# Shaping an antibody against an archaeal HEPN domain protein

The surface this antibody covers is mostly helical, with a short acidic stretch, a patch of aromatic and aliphatic side chains, and a rim of mixed charge. It belongs to a HEPN domain-containing protein from a Candidatus Bathyarchaeota archaeon. All structures and changes in binding described here come from computation, not measurement.

Target sequence: MSEAKPSGDDYLFEIAVFLATSALNCMDEPHLYGPFRLLDALSKIVDLPKYAPCLKEDPFLQRIKAIVDEKKFLIMYNVEEFRRAIDEVVKMLAKELKRRYLETSDKEK

Starting heavy and light variable domains: VH: QVQLQQSGPGLVKPSGTLSLTCAVSGASIIGNYLRSWVRQSPGRGLEWIGGILDSDNIVYSPSLKSRVTMSVDQPKNQFSLHLTSVTAADTAVYYCAREDKRLMYWGQGTLVTVSS VL: DIQLTQSPSSLSVSVGDRVTITCRASQAIYKELAWYQQKPGKAPKLLLYAADKLASGVPSRFSGSGSGTDFTLTISSLQPEDFATYYCQHDLLALFFGGGTKVEIK

In silico complex, binder last:
Amino acid sequence: MSEAKPSGDDYLFEIAVFLATSALNCMDEPHLYGPFRLLDALSKIVDLPKYAPCLKEDPFLQRIKAIVDEKKFLIMYNVEEFRRAIDEVVKMLAKELKRRYLETSDKEK
Amino acid sequence: QVQLQQSGPGLVKPSGTLSLTCAVSGASIIGNYLRSWVRQSPGRGLEWIGGILDSDNIVYSPSLKSRVTMSVDQPKNQFSLHLTSVTAADTAVYYCAREDKRLMYWGQGTLVTVSS
Amino acid sequence: DIQLTQSPSSLSVSVGDRVTITCRASQAIYKELAWYQQKPGKAPKLLLYAADKLASGVPSRFSGSGSGTDFTLTISSLQPEDFATYYCQHDLLALFFGGGTKVEIK
Repeated sequence: MSEAKPSGDDYLFEIAVFLATSALNCMDEPHLYGPFRLLDALSKIVDLPKYAPCLKEDPFLQRIKAIVDEKKFLIMYNVEEFRRAIDEVVKMLAKELKRRYLETSDKEK
Repeated sequence: QVQLQQSGPGLVKPSGTLSLTCAVSGASIIGNYLRSWVRQSPGRGLEWIGGILDSDNIVYSPSLKSRVTMSVDQPKNQFSLHLTSVTAADTAVYYCAREDKRLMYWGQGTLVTVSS
Repeated sequence: DIQLTQSPSSLSVSVGDRVTITCRASQAIYKELAWYQQKPGKAPKLLLYAADKLASGVPSRFSGSGSGTDFTLTISSLQPEDFATYYCQHDLLALFFGGGTKVEIK
């Protein structure tokens, strides 16, 4: 059996439940579950446009989601590679954030 | 007290599907606690089959992933295992397990025999 | 996959003996290693988590050490109820188990 696709309001509520329960779980879980659950939250947020038509899909964030959805499972196999993957995502976001806010007549990015 | 009760048939025909359910009592139905299936046969020791945090975070052992499916029925606080195309090599005691506050709670075990 | 190699595979020992069991991970897993005790016909029982932290209700004669790839379970003075099989297990999302160490009466 398949379930009906959630509305945008329902999906937002699911993210709220995910964040609150993840915060509680992290109080007692291994510390690396924190980064894992935060990356999972990022992935869910990137999917908002699928459930809320007023939001536009962001091709940059879709690339972030693709990396996150694959690389988060490095937590199971290689903690150093997991750390490096998070660092790269943060660097990608930082570079793009600078481009979006400083991209008028400024030569620096 | 958190308790896990397993159910499902103990005899499965070759090439059939092994299906087990684990019911959790004494614990919240909210939250994404790790829920796992593990099996044990005389020649293999303890073998992880897969784990599920939620519907978007299901992981399977690479050696079994082509034949295994896990799911959660959150309102019933139950999670299930399905293993297809079974052979005699899948004969084992199957355990469900659930992590809660760094403790691991185990079901009673189900001997599943694959035989004609 | 992460592989956990336990040694020895079995021990023949007496009550009161100090027992040491080792577990080596194929890759660094920091301190994300647990130890389990299992008796015939029973589910595994958690003894230690995070390499060296004692689970609730476990006697203090059990201790653990290690970080990275090399881990040790020690039973300081073996009791009659400690004859069992012991497993190490990496417990970060996946449950990868060692091959087990059977501790038997001499």

Residues are numbered sequentially along each chain, not by an antibody scheme. Each trial is compared with the working design, the best one so far.

## Trial 1: Light Tyr30→Trp

This CDR-L1 swap is predicted to be neutral. Neither ring holds a steady contact with the target, so the larger one appears to add nothing. Light Gln27 loses its hydrogen bond to target Asn78, and the starting design stays.

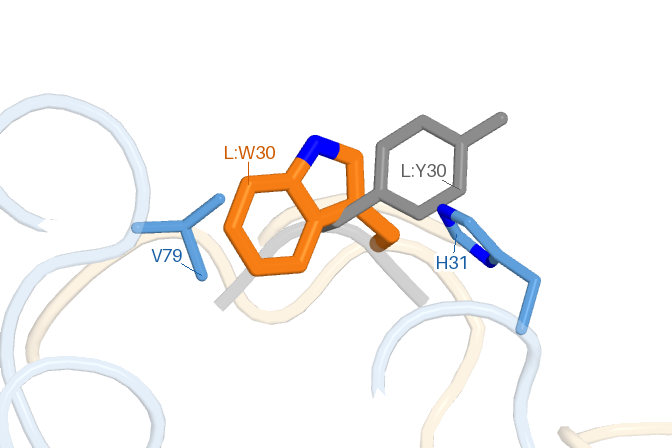
Light Tyr30→Trp near target His31 and Val79, with the old side chain gray, the new one orange and target residues blue. In every panel, a dashed line is a polar contact in that particular model; only those that persist from model to model count as bonds in the text.

## Trial 2: Heavy Glu99→His

With this CDR-H3 swap, predicted affinity increases. The glutamate only grazes target Pro30 and Tyr33, and the histidine has no steady partner. Light Asp1 gains contact with target Tyr77, but other contacts fade. The benefit may come from removing a negative charge near target Asp28 and Glu29. Heavy His99 joins the working design.

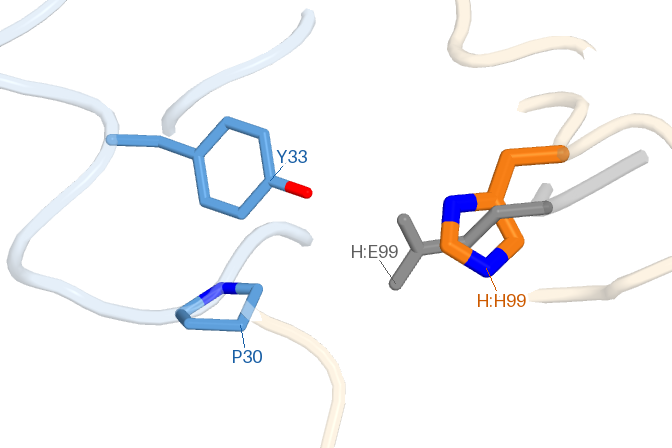
Heavy Glu99→His with target Pro30 and Tyr33.

## Trial 3: Light Tyr30→Trp

Alongside heavy His99, this swap leaves predicted affinity about the same. The tyrosine skims target Arg83, whereas the tryptophan rests against target His31 and Leu32. Light Asp1 loses target Tyr77, perhaps offsetting the gain. The swap is not kept.

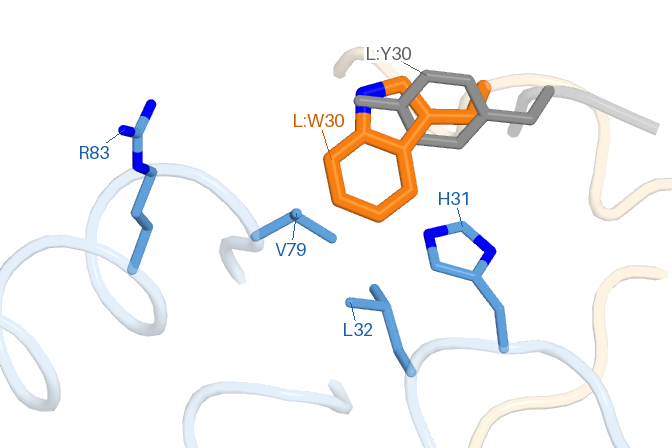
Light Tyr30→Trp with target His31, Leu32, Val79 and Arg83.

## Trial 4: Heavy Gly31→Pro, heavy Tyr33→Gln and light Leu92→Lys

Together these swaps are predicted to be neutral. In CDR-H1, the proline settles against target Thr21, which glycine hardly reaches, while the glutamine loosens the tyrosine's contact with target Asn25. In CDR-L3, the lysine keeps target Leu32 and Ile75 but trades Tyr33 for Val79. Gains and losses may cancel, and none of the swaps is retained.

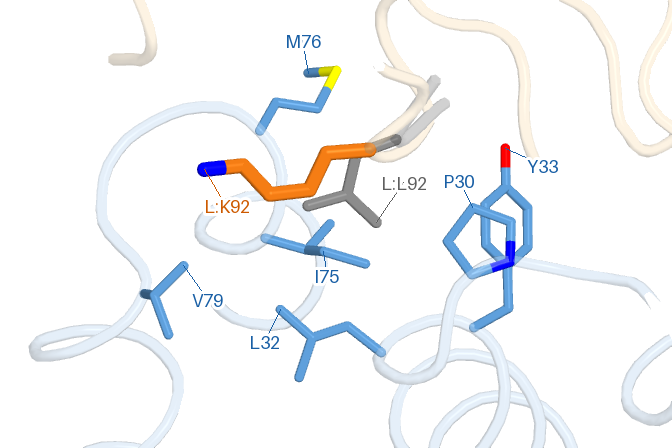
Light Leu92→Lys with target Leu32, Tyr33, Ile75 and Val79.

## Trial 5: Heavy Tyr33→Asn

The modelled interaction is essentially unchanged. The tyrosine lies against target Asn25, which the shorter asparagine only brushes, suggesting that this ring contact contributes little. The tyrosine remains.

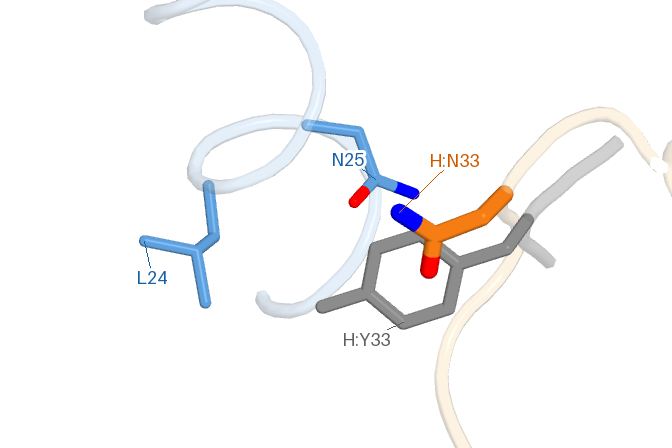
Heavy Tyr33→Asn with target Leu24 and Asn25.

## Trial 6: Heavy Leu53→Val, light Tyr30→His and light Asp91→Leu

This combination is predicted to bind more weakly and is set aside. The histidine reaches target His31, but the shorter valine in CDR-H2 loses target Phe36. In CDR-L3, leucine cannot replace the aspartate's hydrogen bond to target Tyr33. Either loss could be responsible.

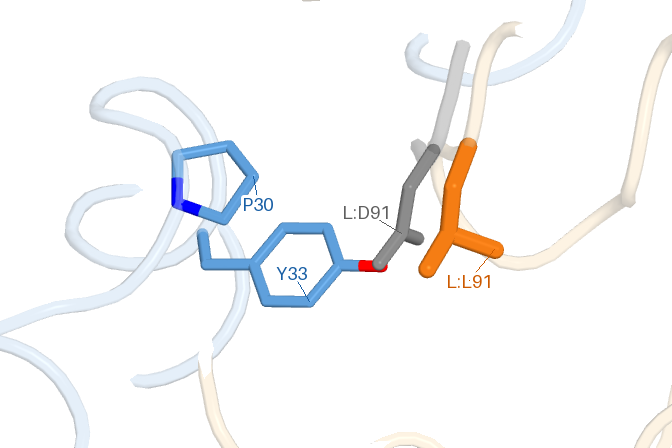
Light Asp91→Leu with target Pro30 and Tyr33.

## Trial 7: Heavy Val59→Trp

The modelled interaction gets weaker. Both side chains meet target Phe73 and Met76 from CDR-H2, but with tryptophan present, heavy Asn57 loses target Phe36 and light Leu93 loses target Phe73. The bulky ring probably crowds its neighbours, and valine stays.

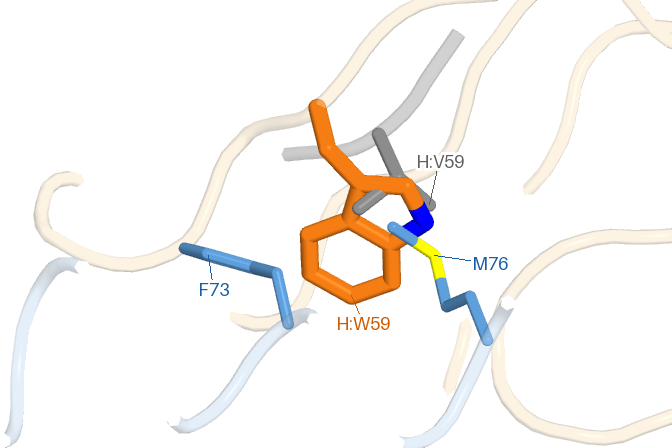
Heavy Val59→Trp with target Phe73 and Met76.

## Trial 8: Heavy Arg102→Phe

Predicted affinity hardly moves. Like the arginine, this CDR-H3 phenylalanine lies against target Asp28, and it adds a backbone hydrogen bond there and contact with target Glu29. These may compensate for the lost positive charge. The working design keeps arginine.

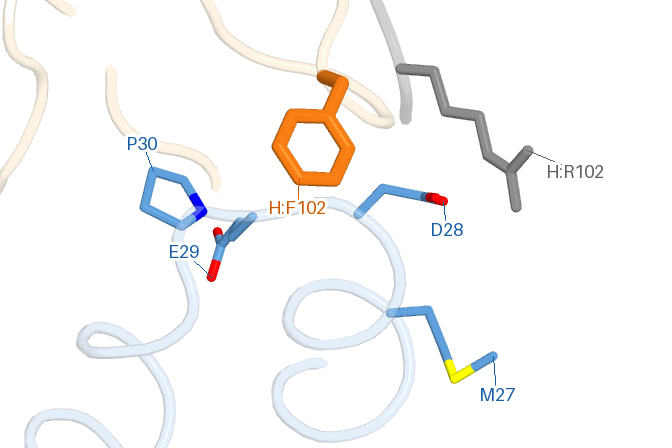
Heavy Arg102→Phe with target Asp28 and Glu29.

## Trial 9: Heavy Gly31→Asn

This swap is predicted to be neutral and is not adopted. Glycine makes only glancing contact with target Thr21, and the polar asparagine finds no lasting partner.

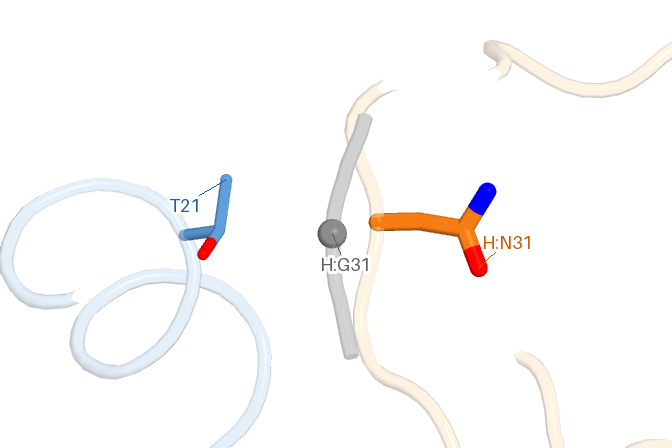
Heavy Gly31→Asn with target Thr21.

## Trial 10: Heavy Leu53→Asn, heavy Asn57→Asp and light Leu93→Met

The variant is expected to be a much weaker binder and is discarded. Its position on the target is too uncertain to describe new contacts. All three original residues touch target Phe36. Heavy Asn57 also hydrogen-bonds to target Asp40 and Lys72, while light Leu93 nestles among target Tyr33, Phe73, Ile75 and Met76. Disturbing this cluster plausibly undermines the interface, though no single swap can be blamed.

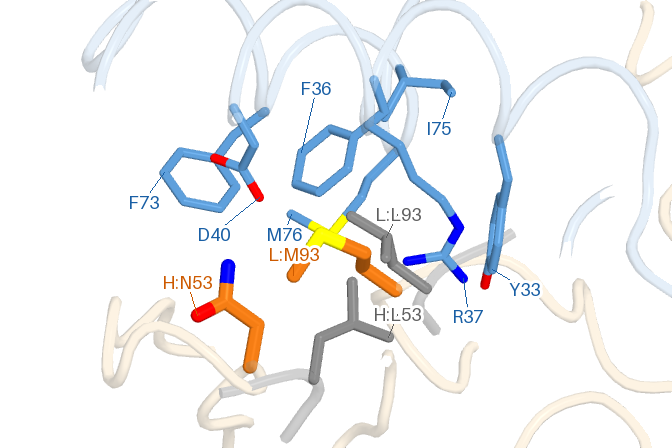
Light Leu93→Met and heavy Leu53→Asn with target Tyr33, Phe36, Asp40, Phe73 and Met76.

## Trial 11: Heavy Gly31→Leu, light Tyr30→Trp and light Leu92→Ile

This combination is predicted to bind more tightly. The leucine covers target Thr21 and Leu24, where glycine offers almost nothing. The tryptophan spreads over target His31, Leu32 and Val79, and the isoleucine preserves contact with target Leu32, Tyr33 and Ile75.

Added nonpolar contact is a plausible cause. Since the tryptophan alone is neutral in the predictions, it is unlikely to explain the gain by itself. All three swaps enter the working design.

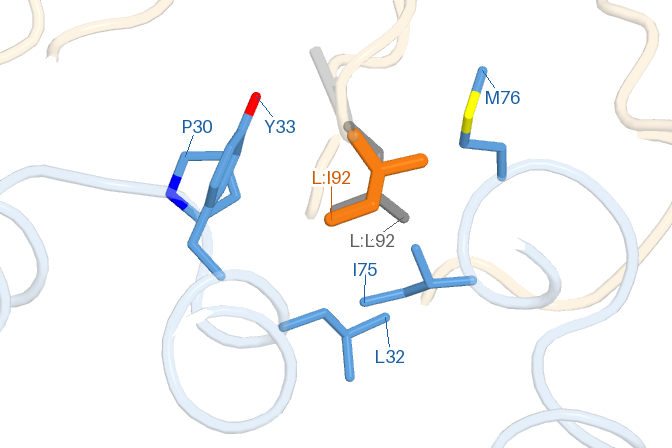
Light Leu92→Ile with target Leu32, Tyr33 and Ile75.

## Trial 12: Heavy His99→Arg

Predicted affinity increases, and the arginine is carried forward. The histidine has no steady contact, while the arginine just reaches target Asp28, Glu29 and Pro30. Heavy Arg102 now forms a salt bridge with target Asp28. The progression from glutamate through histidine to arginine suggests that charge matters more than close fit beside this acidic stretch.

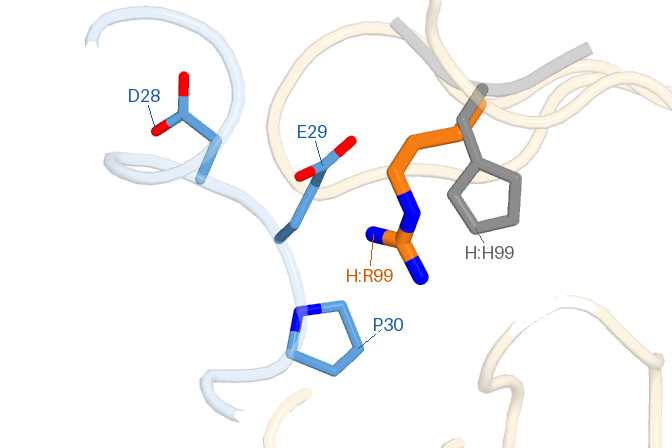
Heavy His99→Arg with target Asp28, Glu29 and Pro30.

## Trial 13: Heavy Tyr33→Ile, heavy Asn57→Asp and light Leu93→Ile

These swaps are predicted to be strongly deleterious together and are dropped. Heavy Ile33 exchanges target Asn25 and Glu29 for Arg37, and neighbouring CDR-H1 contacts fall away. Light Ile93 keeps its backbone hydrogen bond to target Tyr33 but loses Phe73.

Heavy Asp57 forms a salt bridge with target Lys72, yet faces the like charge of target Asp40. Uncharged asparagine can hydrogen-bond to both, which may suit the site better, although this swap is not tested alone.

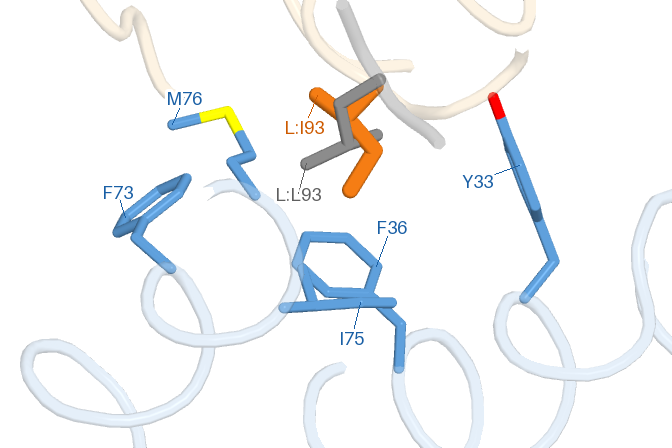
Light Leu93→Ile with target Tyr33, Phe36, Phe73 and Met76.

## Trial 14: Heavy Arg102→Lys

The modelled interaction gets weaker, so arginine stays. Lysine still touches target Asp28 but loses the salt bridge, and light Asp1 and Gln27 lose hydrogen bonds to the target backbone. Positive charge alone seems insufficient. Given the earlier tolerance of phenylalanine, a broad, flat side chain may matter here.

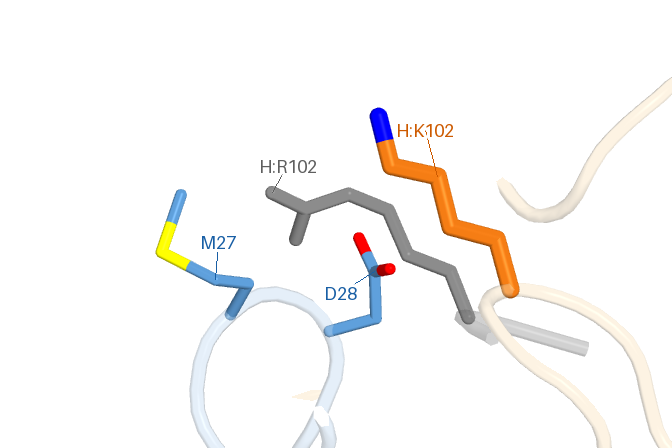
Heavy Arg102→Lys with target Met27 and Asp28.

## Trial 15: Heavy Leu31→Phe, heavy Arg102→Asp and light Asp91→Ile

Predicted affinity decreases sharply, and the working design stands. The phenylalanine maintains contact with target Thr21 and Leu24. However, heavy Asp102 replaces the salt bridge to target Asp28 with a potentially repulsive charge, and light Ile91 gives up the hydrogen bond to target Tyr33. These polar losses are the likelier causes, but cannot be separated.

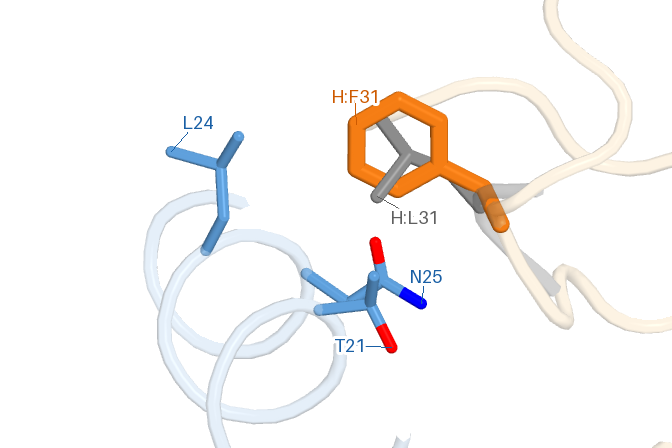
Heavy Leu31→Phe with target Thr21, Leu24 and Asn25.

## Trial 16: Heavy Asp54→Lys

This CDR-H2 swap is predicted to be deleterious and is not kept. The aspartate sits close to target Asp40, but the lysine ends up close to target Lys44. Reversing the charge apparently exchanges one repulsion for another; the contacts do not show why the second costs more.

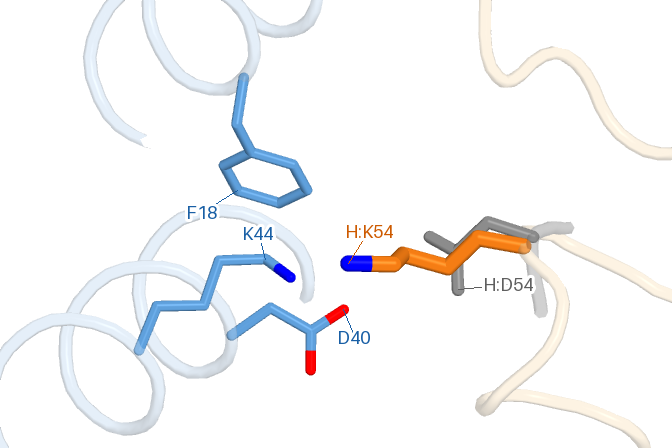
Heavy Asp54→Lys with target Asp40 and Lys44.

## What the target wants from a binder

The best design comes from trial 12 and is expected to be a much stronger binder than the start, with a confidently modelled interface. It carries heavy Gly31→Leu and Glu99→Arg, and light Tyr30→Trp and Leu92→Ile.

Final sequences: VH: QVQLQQSGPGLVKPSGTLSLTCAVSGASIILNYLRSWVRQSPGRGLEWIGGILDSDNIVYSPSLKSRVTMSVDQPKNQFSLHLTSVTAADTAVYYCARRDKRLMYWGQGTLVTVSS VL: DIQLTQSPSSLSVSVGDRVTITCRASQAIWKELAWYQQKPGKAPKLLLYAADKLASGVPSRFSGSGSGTDFTLTISSLQPEDFATYYCQHDILALFFGGGTKVEIK

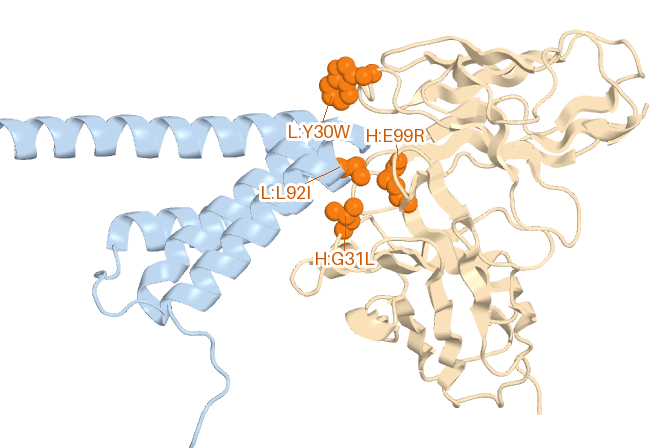
The whole final complex, with the target pale blue, the binder pale orange and side chains that differ from the start as orange spheres.

At the hydrophobic patch of target Tyr33, Phe36, Phe73, Ile75 and Met76, the predictions favor moderately sized aliphatic side chains: heavy Leu53 and Val59, and light Ile92 and Leu93. At the edges, they favor nonpolar cover from heavy Leu31 on target Thr21 and Leu24, together with light Trp30 on target His31 and Leu32.

Beside target Asp28 and Glu29, they favor arginine at heavy positions 99 and 102. They also support keeping heavy Asn57 between target Asp40 and Lys72, and light Asp91 as a partner for target Tyr33, though that evidence comes from combined swaps. The backbone of heavy Asn32 hydrogen-bonds to target Asn25 and Arg37, and heavy Asp56 pairs with target Lys44, but neither position is varied.

The predictions argue against acidic residues facing the acidic stretch, tryptophan at heavy position 59, lysine at heavy positions 54 or 102, and remodelling several residues around target Phe36 at once.